The target is a carboxypeptidase-like regulatory domain-containing protein from Bacteroidota.

Target sequence: MQTKRLTCFQLGLLTLALSFSSNLKADPGLTSTTQKPETTHAVASTDLKGVVSDETTSEPLAGVAMQYNGKTYYSDLEGKFSLPVGKSKSGNVNVTLISYQAQQLDLKTAPSGEWKITLKPH

Starting nanobody, numbered sequentially along its chain: EVQLVESGGGLVQAGESLRLSCAASGSTADPILMGWYRQPPGKQREGVAAIYLPGLIIYAESVKGRFAISKANAKNTVYLQMNSLRPEDTAVYYCKVRWGLRSYWGQGTQVTVSS

The predicted pose of the binder on its target:
């Protein structure tokens, strides 16, 4: 194994597909279980969850700053984020990352499920 | 051409420590992200730790308090100090560096932790 250019061996292709597919599947299950110790599904989450990715490559983007209600939240190492929007679901989120166009998103337009956000490169 | 050279992996006993390093070359710009991901046997690659501009550090929950990431800007090198290693830390560890809009991955270094 010698090539070190742009490739980790099978990792480039495999990692892109496998790592990112977990983002799509994990959200429904994890969202349901994060809040209360109750055994039923009656646990409601007030957090708005999603994933941020590069619009062109679909690469999940870690460290994306999301400014909401005077606080900044960051996407994690898999591009996932959680915003404590509560019942109001009102206001705007400013989404920023170096080398990407900033976005301001209205929480009223957020989908009922996982919010998939893409950032455009400059 | 960007090149990432990882080193420091190996076989250790549970409770021991290892230090990984990743030397990045081929770009004069400061990286936006330098970090580590790992792929445990039979599982998907997962994030471990990363440093983002302007200095934000993020750890996976499973490694907080045990692992420490740092970088040496003059050498374009990122380090992962892994303390109190556990068998579940067994994985191929990959360096990731992002310059501008491009992400680059190292070839991986095996870390095996036996009980």
């Amino acid at each position: 194994m010698q090539t070190k250019r742009l490739t980790c061996f099978q990792l480039g292709l495999l990692t892109l597909a496998l790592s990112f597919s977990s983002n799509l599947k994990a959200d429904p299950g994890l969202t349901s279980t994060t809040q209360k110790p109750e055994t039923t599904h009656a646990v409601a989450s007030t957090d708005l969850k999603g994933v941020v990715s590069d619009e062109t490559t679909s690469e999940p983007l870690a460290g994306v700053a999301m400014q909401y209600n005077g606080k900044t939240y960051y996407s994690d190492l898999e591009g996932k984020f959680s915003l404590p929007v509560g019942k109001s679901k009102s206001g705007n989120v400013n989404v920023t990352l170096i080398s990407y166009q900033a976005q301001q998103l209205d929480l009223k337009t957020a989908p009922s499920g996982e919010w998939k956000i893409t950032l455009k490169p400059h | 051409e960007v090149q990432l050279v990882e080193s420091g992996g190996g076989l250790v006993q549970a409770g021991e420590s290892l230090r990984l390093s990743c030397a990045a070359s081929g770009s004069t710009a400061d990286p936006i992200l330098m970090g580590w991901y790992r792929q445990p046997p039979g599982k998907q690659r997962e994030g471990v730790a990363a440093i983002y501009l302007p200095g934000l550090i993020i750890y996976a929950e499973s490694v907080k308090g045990r692992f420490a990431i740092s970088k040496a800007n003059a050498k374009n090198t990122v380090y992962l100090q892994m303390n109190s290693l556990r068998p579940e830390d067994t994985a191929v560890y990959y360096c990731k560096v992002r310059w501008g809009l491009r992400s680059y991955w190292g070839q991986g270094t095996q870390v095996t932790v036996s009980s």

All structures and effects described here are computed predictions, and real binding may differ.

The first design makes the replacement L33I in the binder's CDR1, where leucine grazes target A62. Carrying L33I, the modelled complex appears less stable than the starting one. Isoleucine keeps no steady contact, perhaps because branching nearer the backbone shortens its reach toward A62.

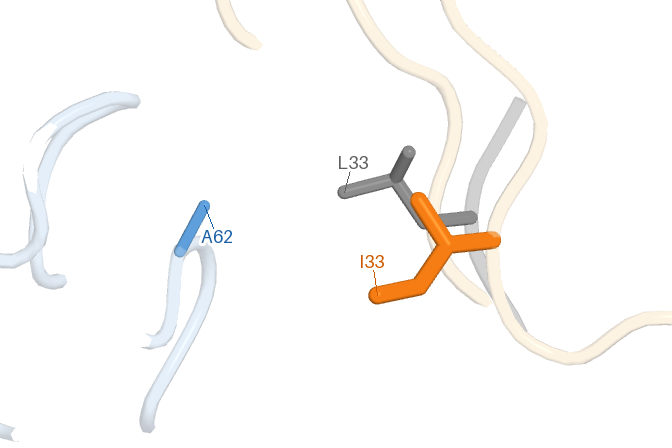
L33I beside target A62, with the old side chain in gray, the new one in orange and target residues in blue. Here and below, any dashes link polar atoms that lie close in one sampled model; the text goes by what most predictions agree on, which may be fewer bonds.

G100E and Y104R come together in CDR3, where the glycine brushes target S99 and the tyrosine has no lasting contact. I'd call the pair a loser for predicted binding. Neither new residue adds a contact, and the binder shifts: its R98 loses a salt bridge to target D54, and its L101 leaves target Y100 and P121. These indirect losses may explain the result.

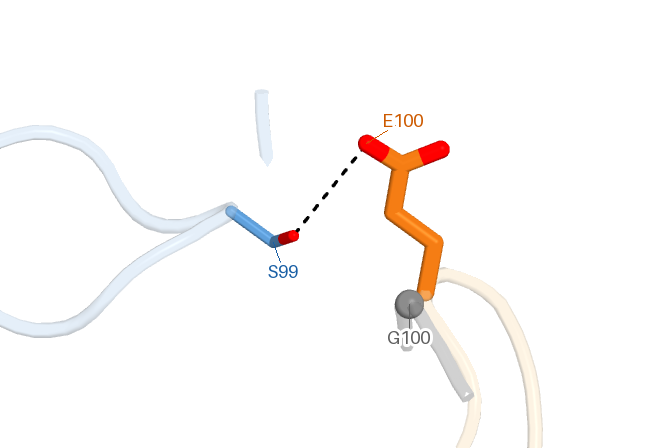
G100E beside target S99.

L101T replaces a CDR3 leucine that rests on target S99, Y100 and P121. It leaves the binder's predicted hold tighter than at the start. The binder repositions, with threonine still against Y100 and P121, so a smaller, partly polar side chain may fit this loop surface more comfortably. L101T is carried forward.

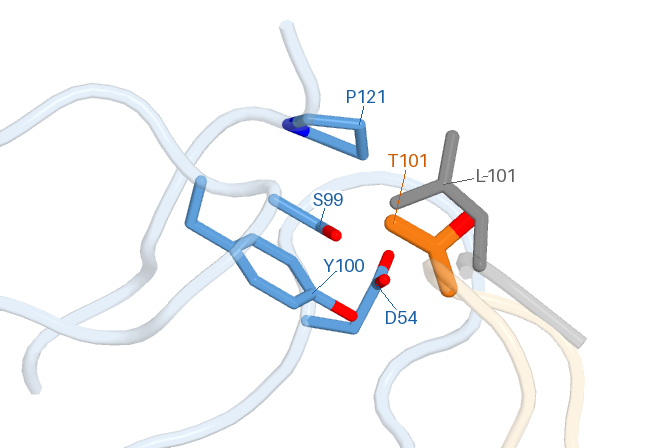
L101T with target D54, S99, Y100 and P121, the old binder overlaid on the new pose.

The next design combines Y52R and L56I in CDR2 with T101Y. Binder Y52 lies on target A62 and G63, L56 on target Y74, and T101 on target Y100 and P121. The modelled complex appears much less stable than the best design so far.

Yet contacts are plentiful in the shifted pose. The arginine hydrogen-bonds to the backbone of target G63, the isoleucine keeps Y74, and the new tyrosine bonds to the backbones of target S99 and H122. The contacts don't explain the loss, and no one replacement can be blamed.

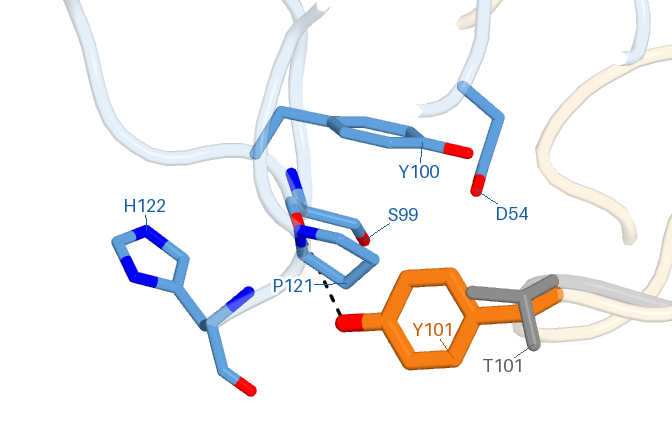
T101Y with target D54, S99, Y100, P121 and H122, the old binder overlaid on the new pose.

R98N and S103E alter CDR3. Binder R98 forms a salt bridge with target E59 and a hydrogen bond with target Y100, while binder S103 hydrogen-bonds to the same E59. I'd call this pair a heavy loser for predicted binding. Asparagine makes no stable contact, and the new glutamate sits close to E59. Removing a positive partner while adding a repelling negative charge is the likely problem.

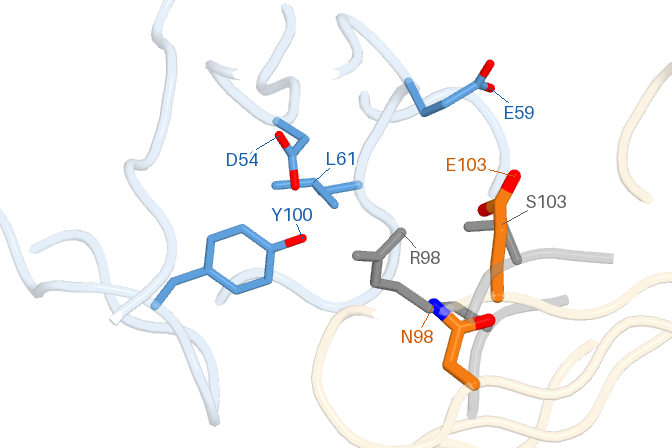
R98N and S103E with target D54, E59, L61 and Y100.

L53V shortens a CDR2 residue that only skims target I98. It leaves the predicted hold about as it was. The pose moves, but valine skims I98 too, suggesting that this position contributes little. The design with L101T alone remains the base.

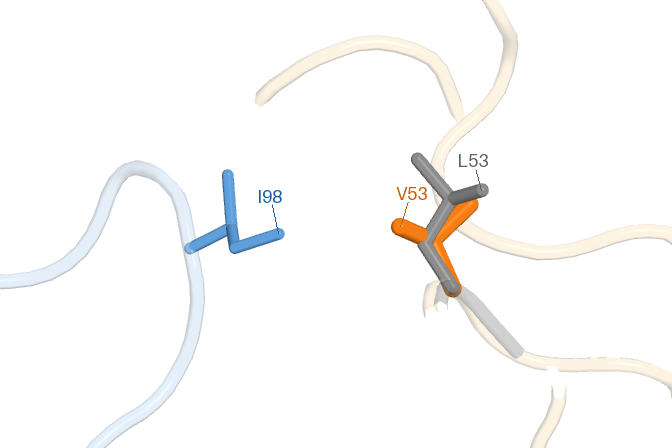
L53V beside target I98, the old binder overlaid on the new pose.

Y52G and I58L change CDR2, where the tyrosine covers target A62 and G63 and the isoleucine meets target L77. With both, the modelled complex appears more stable than the best design so far.

Glycine makes no steady contact, while leucine keeps L77. As the binder resettles, its L33 packs against target A62, but its R98 loses the bonds to target E59 and Y100. Better hydrophobic packing may outweigh those losses, though the contacts give no clear answer. Both replacements are kept.

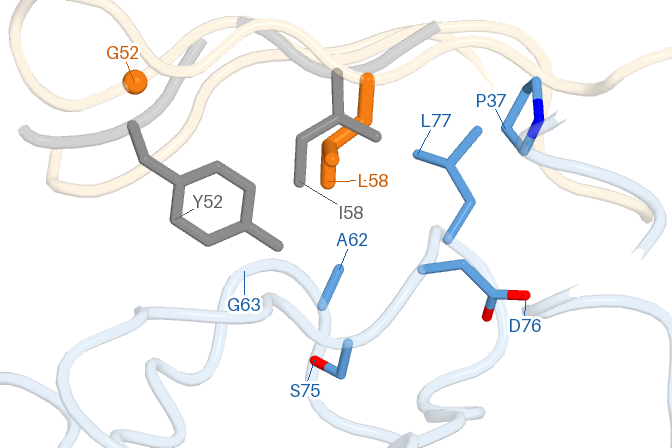
I58L and Y52G with target A62, G63, S75, D76 and L77.

L58D and S103L replace the binder's leucine on target L77 and its serine bonded to target E59. I'd call them a severe loser for predicted binding. No reliable pose emerges, so new contacts cannot be read. Plausibly both are mismatches: aspartate brings charge to a hydrophobic contact near target D76, and leucine offers E59 no hydrogen bond.

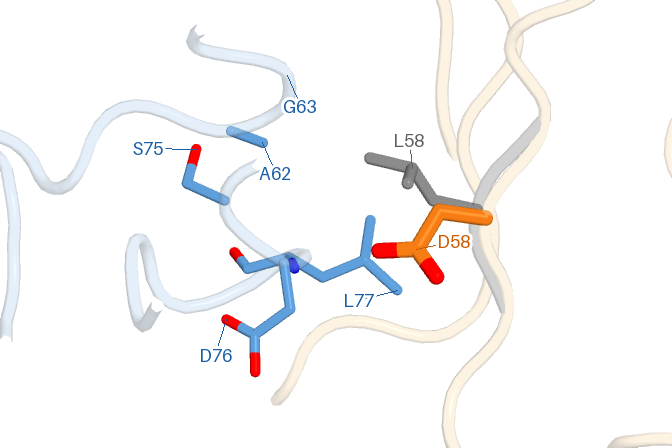
L58D with target A62, G63, S75, D76 and L77, the variant overlaid on the earlier pose.

Y59K and S103G replace a CDR2 tyrosine at the fringe of target L77 and, again, the serine bonded to target E59. They leave the predicted hold essentially unchanged and are not kept. Lysine stays at the fringe of L77 in a shifted pose, and glycine gives up the hydrogen bond, which therefore looks dispensable.

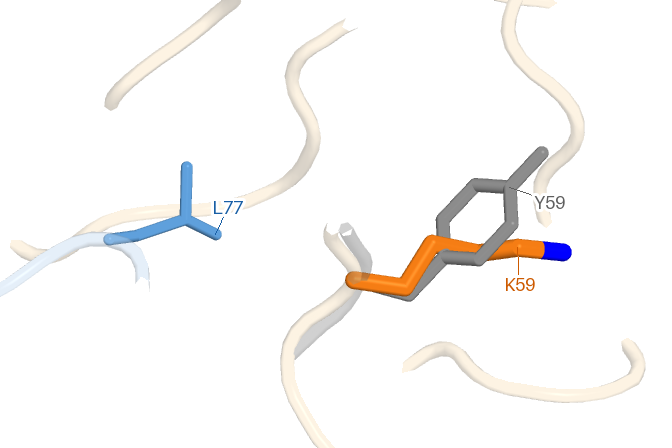
Y59K beside target L77, the old binder overlaid on the new pose.

I32V trims a CDR1 side chain that sits against target I98. Carrying it, the modelled complex appears about as stable as the best design so far. Valine preserves the contact, so the extra carbon of isoleucine seems unnecessary. The base design stays the same.

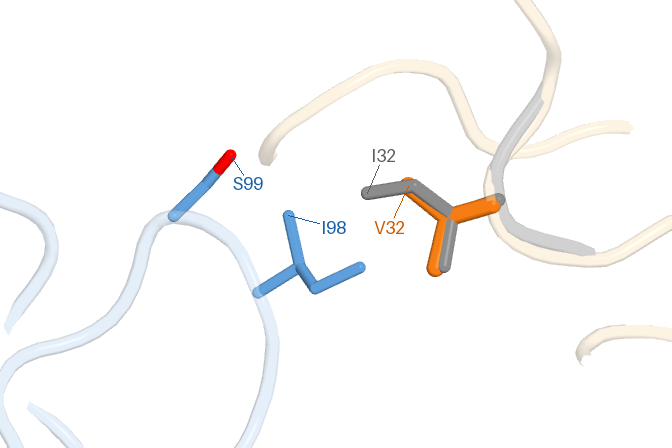
I32V with target I98 and S99.

L33I returns, now with G100D. Binder L33 currently packs against target A62, and binder G100 brushes target S99. I'd call the pair neutral for predicted binding. Isoleucine only grazes A62, while aspartate gains a hydrogen bond to S99. A small loss and a small gain may cancel, and neither replacement is adopted.

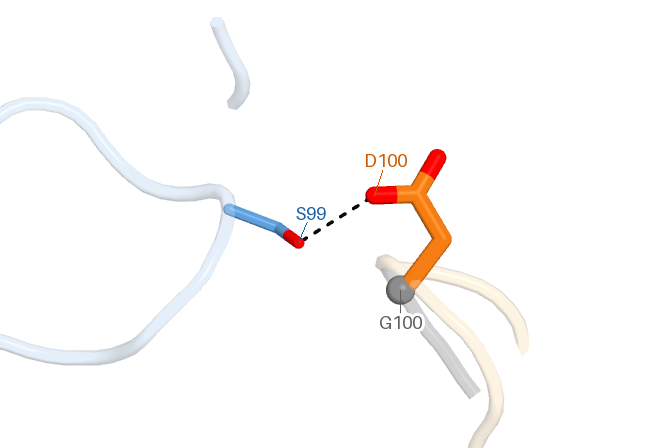
G100D beside target S99.

I32V is next paired with L58Y, at the binder's contacts with target I98 and L77 respectively. Together they leave the predicted hold far looser. Valine keeps I98 and tyrosine spreads over target G63, D76 and L77, but the binder moves and its L33 comes off target A62. Since I32V alone was neutral, the tyrosine is the likely cause, its bulk perhaps displacing the binder.

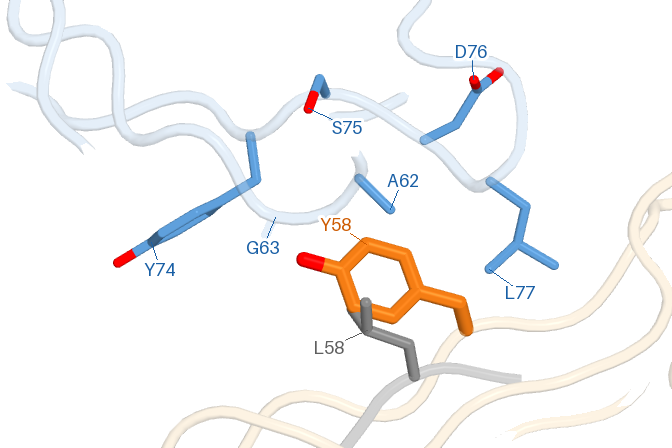
L58Y with target A62, G63, Y74, S75, D76 and L77.

R98N is now tried alone, in a design where the binder's arginine leans on target L97 and no longer bonds to target E59. The modelled complex appears less stable than the best design so far. The pose changes, and asparagine scarcely reaches E59. Arginine thus seems useful even without its salt bridge, probably for its length and its charge near an acidic surface.

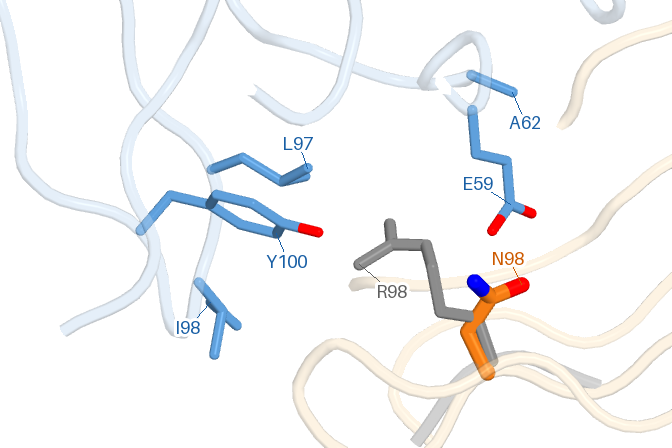
R98N with target E59, A62, L97, I98 and Y100.

Y59F removes the hydroxyl from the binder tyrosine bordering target L77. I'd call it neutral for predicted binding, and it is not kept. The binder shifts, but phenylalanine touches L77 just as lightly. As with lysine earlier, this peripheral position appears tolerant.

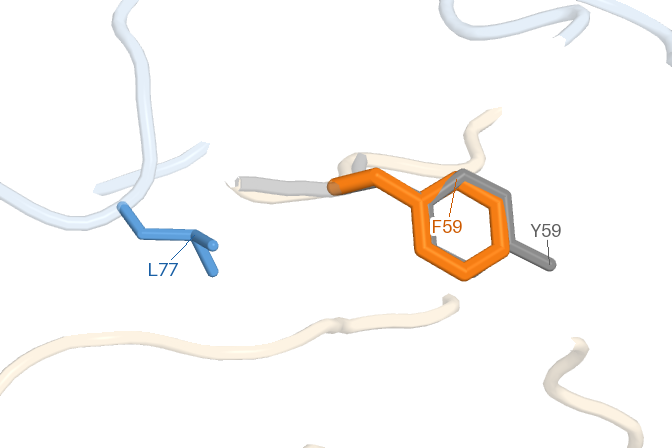
Y59F beside target L77, the old binder overlaid on the new pose.

G100I puts a branched side chain on the CDR3 glycine next to target S99. It leaves the predicted hold looser than in the best design so far. Isoleucine still only brushes S99, and binder L33 loses target A62 as the pose moves. The added bulk may disturb the loop without gaining anything in return.

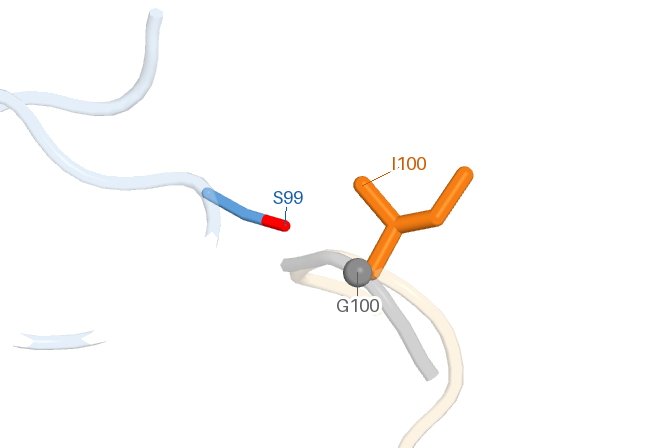
G100I beside target S99.

I32H, L33M and K96R arrive together. Binder I32 and L33 touch target I98 and A62 respectively, and K96 in CDR3 forms a salt bridge with target E59. The modelled complex appears as stable as the best design so far, which is retained. Each new residue takes over its predecessor's contact, which probably explains the tie. Binder S103 loses its bond to E59 in the shifted pose, again at no evident cost.

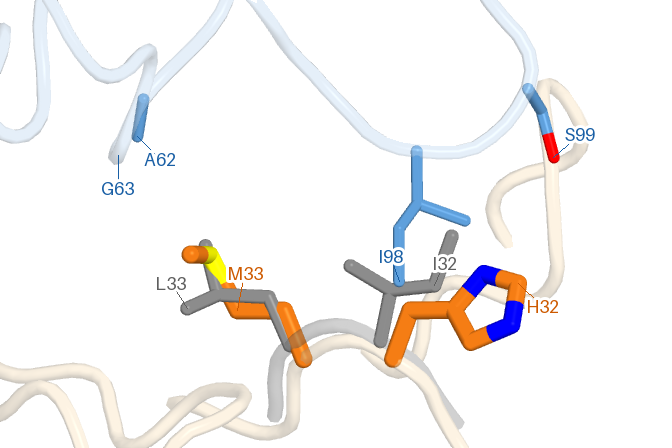
I32H and L33M with target A62, G63, I98 and S99.

Another design joins A29S and L33M in CDR1 with G52F in CDR2. Of the old residues, only L33 has a steady contact, with target A62. I'd call this set a winner for predicted binding, and all three are carried forward.

Serine and methionine make no lasting contact, but phenylalanine covers target A62 and G63. In the new pose, binder L58 also reaches target D76, and binder R98 regains its bonds to target E59 and Y100. Alanine and glycine leave a flat surface that suits a ring, so phenylalanine is a plausible contributor, though it is not tested alone.

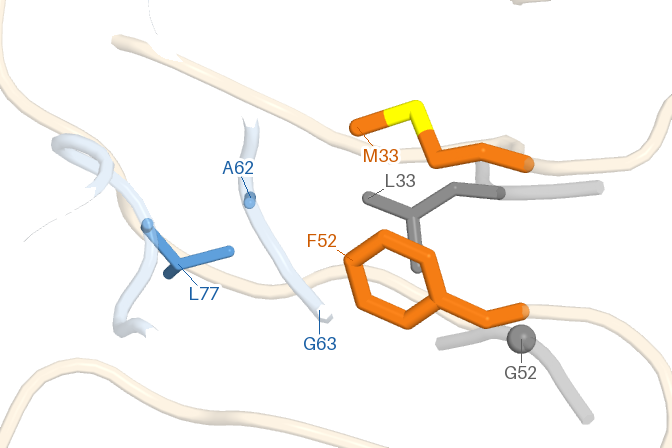
G52F and L33M with target A62, G63 and L77.

L58H replaces the binder leucine that now lies against target D76 and L77. It leaves the predicted hold looser than in the best design so far. The binder shifts, and histidine keeps L77 but not D76. A rigid, polar ring probably fits here less well than an aliphatic side chain.

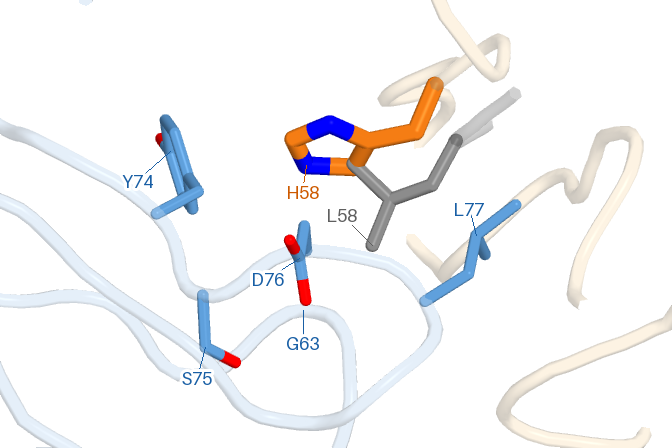
L58H with target G63, Y74, S75, D76 and L77.

The best design overall carries A29S, L33M, Y52F, I58L and L101T. It has a confidently modelled interface and is predicted to bind far better than the starting nanobody.

Its sequence: EVQLVESGGGLVQAGESLRLSCAASGSTSDPIMMGWYRQPPGKQREGVAAIFLPGLILYAESVKGRFAISKANAKNTVYLQMNSLRPEDTAVYYCKVRWGTRSYWGQGTQVTVSS

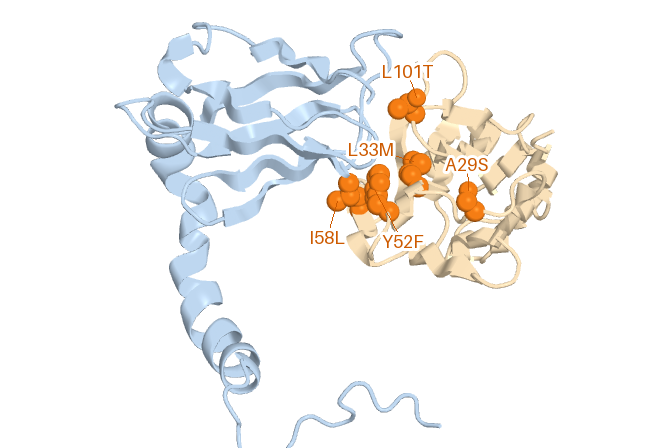
The whole final complex, with the target in pale blue, the binder in pale orange and side chains that differ from the start as orange spheres.

For this target, the predictions favor well-fitted packing alongside positive charge near its E59. Binder position 58 does best with leucine against target D76 and L77, and designs with aspartate, tyrosine or histidine there fare worse. Phenylalanine at binder position 52 covers target A62 and G63, although a glycine design also does well. Threonine is preferred at binder position 101, against target S99, Y100 and P121.

Facing target E59, the predictions favor arginine at binder position 98 and lysine or arginine at 96. The hydrogen bond from binder S103 appears optional, but an acidic residue there is best avoided, as is hydrophobic bulk at binder position 100. Binder position 32 accepts several side chains against target I98, while 53 and 59 offer little to gain in the variants tried.

The remaining support comes from binder L56 on target Y74 and from the framework, where Y37 packs against target L77 and bonds to its backbone, and the backbone of G47 bonds to target E78. None of these is tested alone, so keeping them is the cautious choice. Throughout, the predictions favor side chains that fit the site, and extra contacts from large residues are no guarantee of improvement.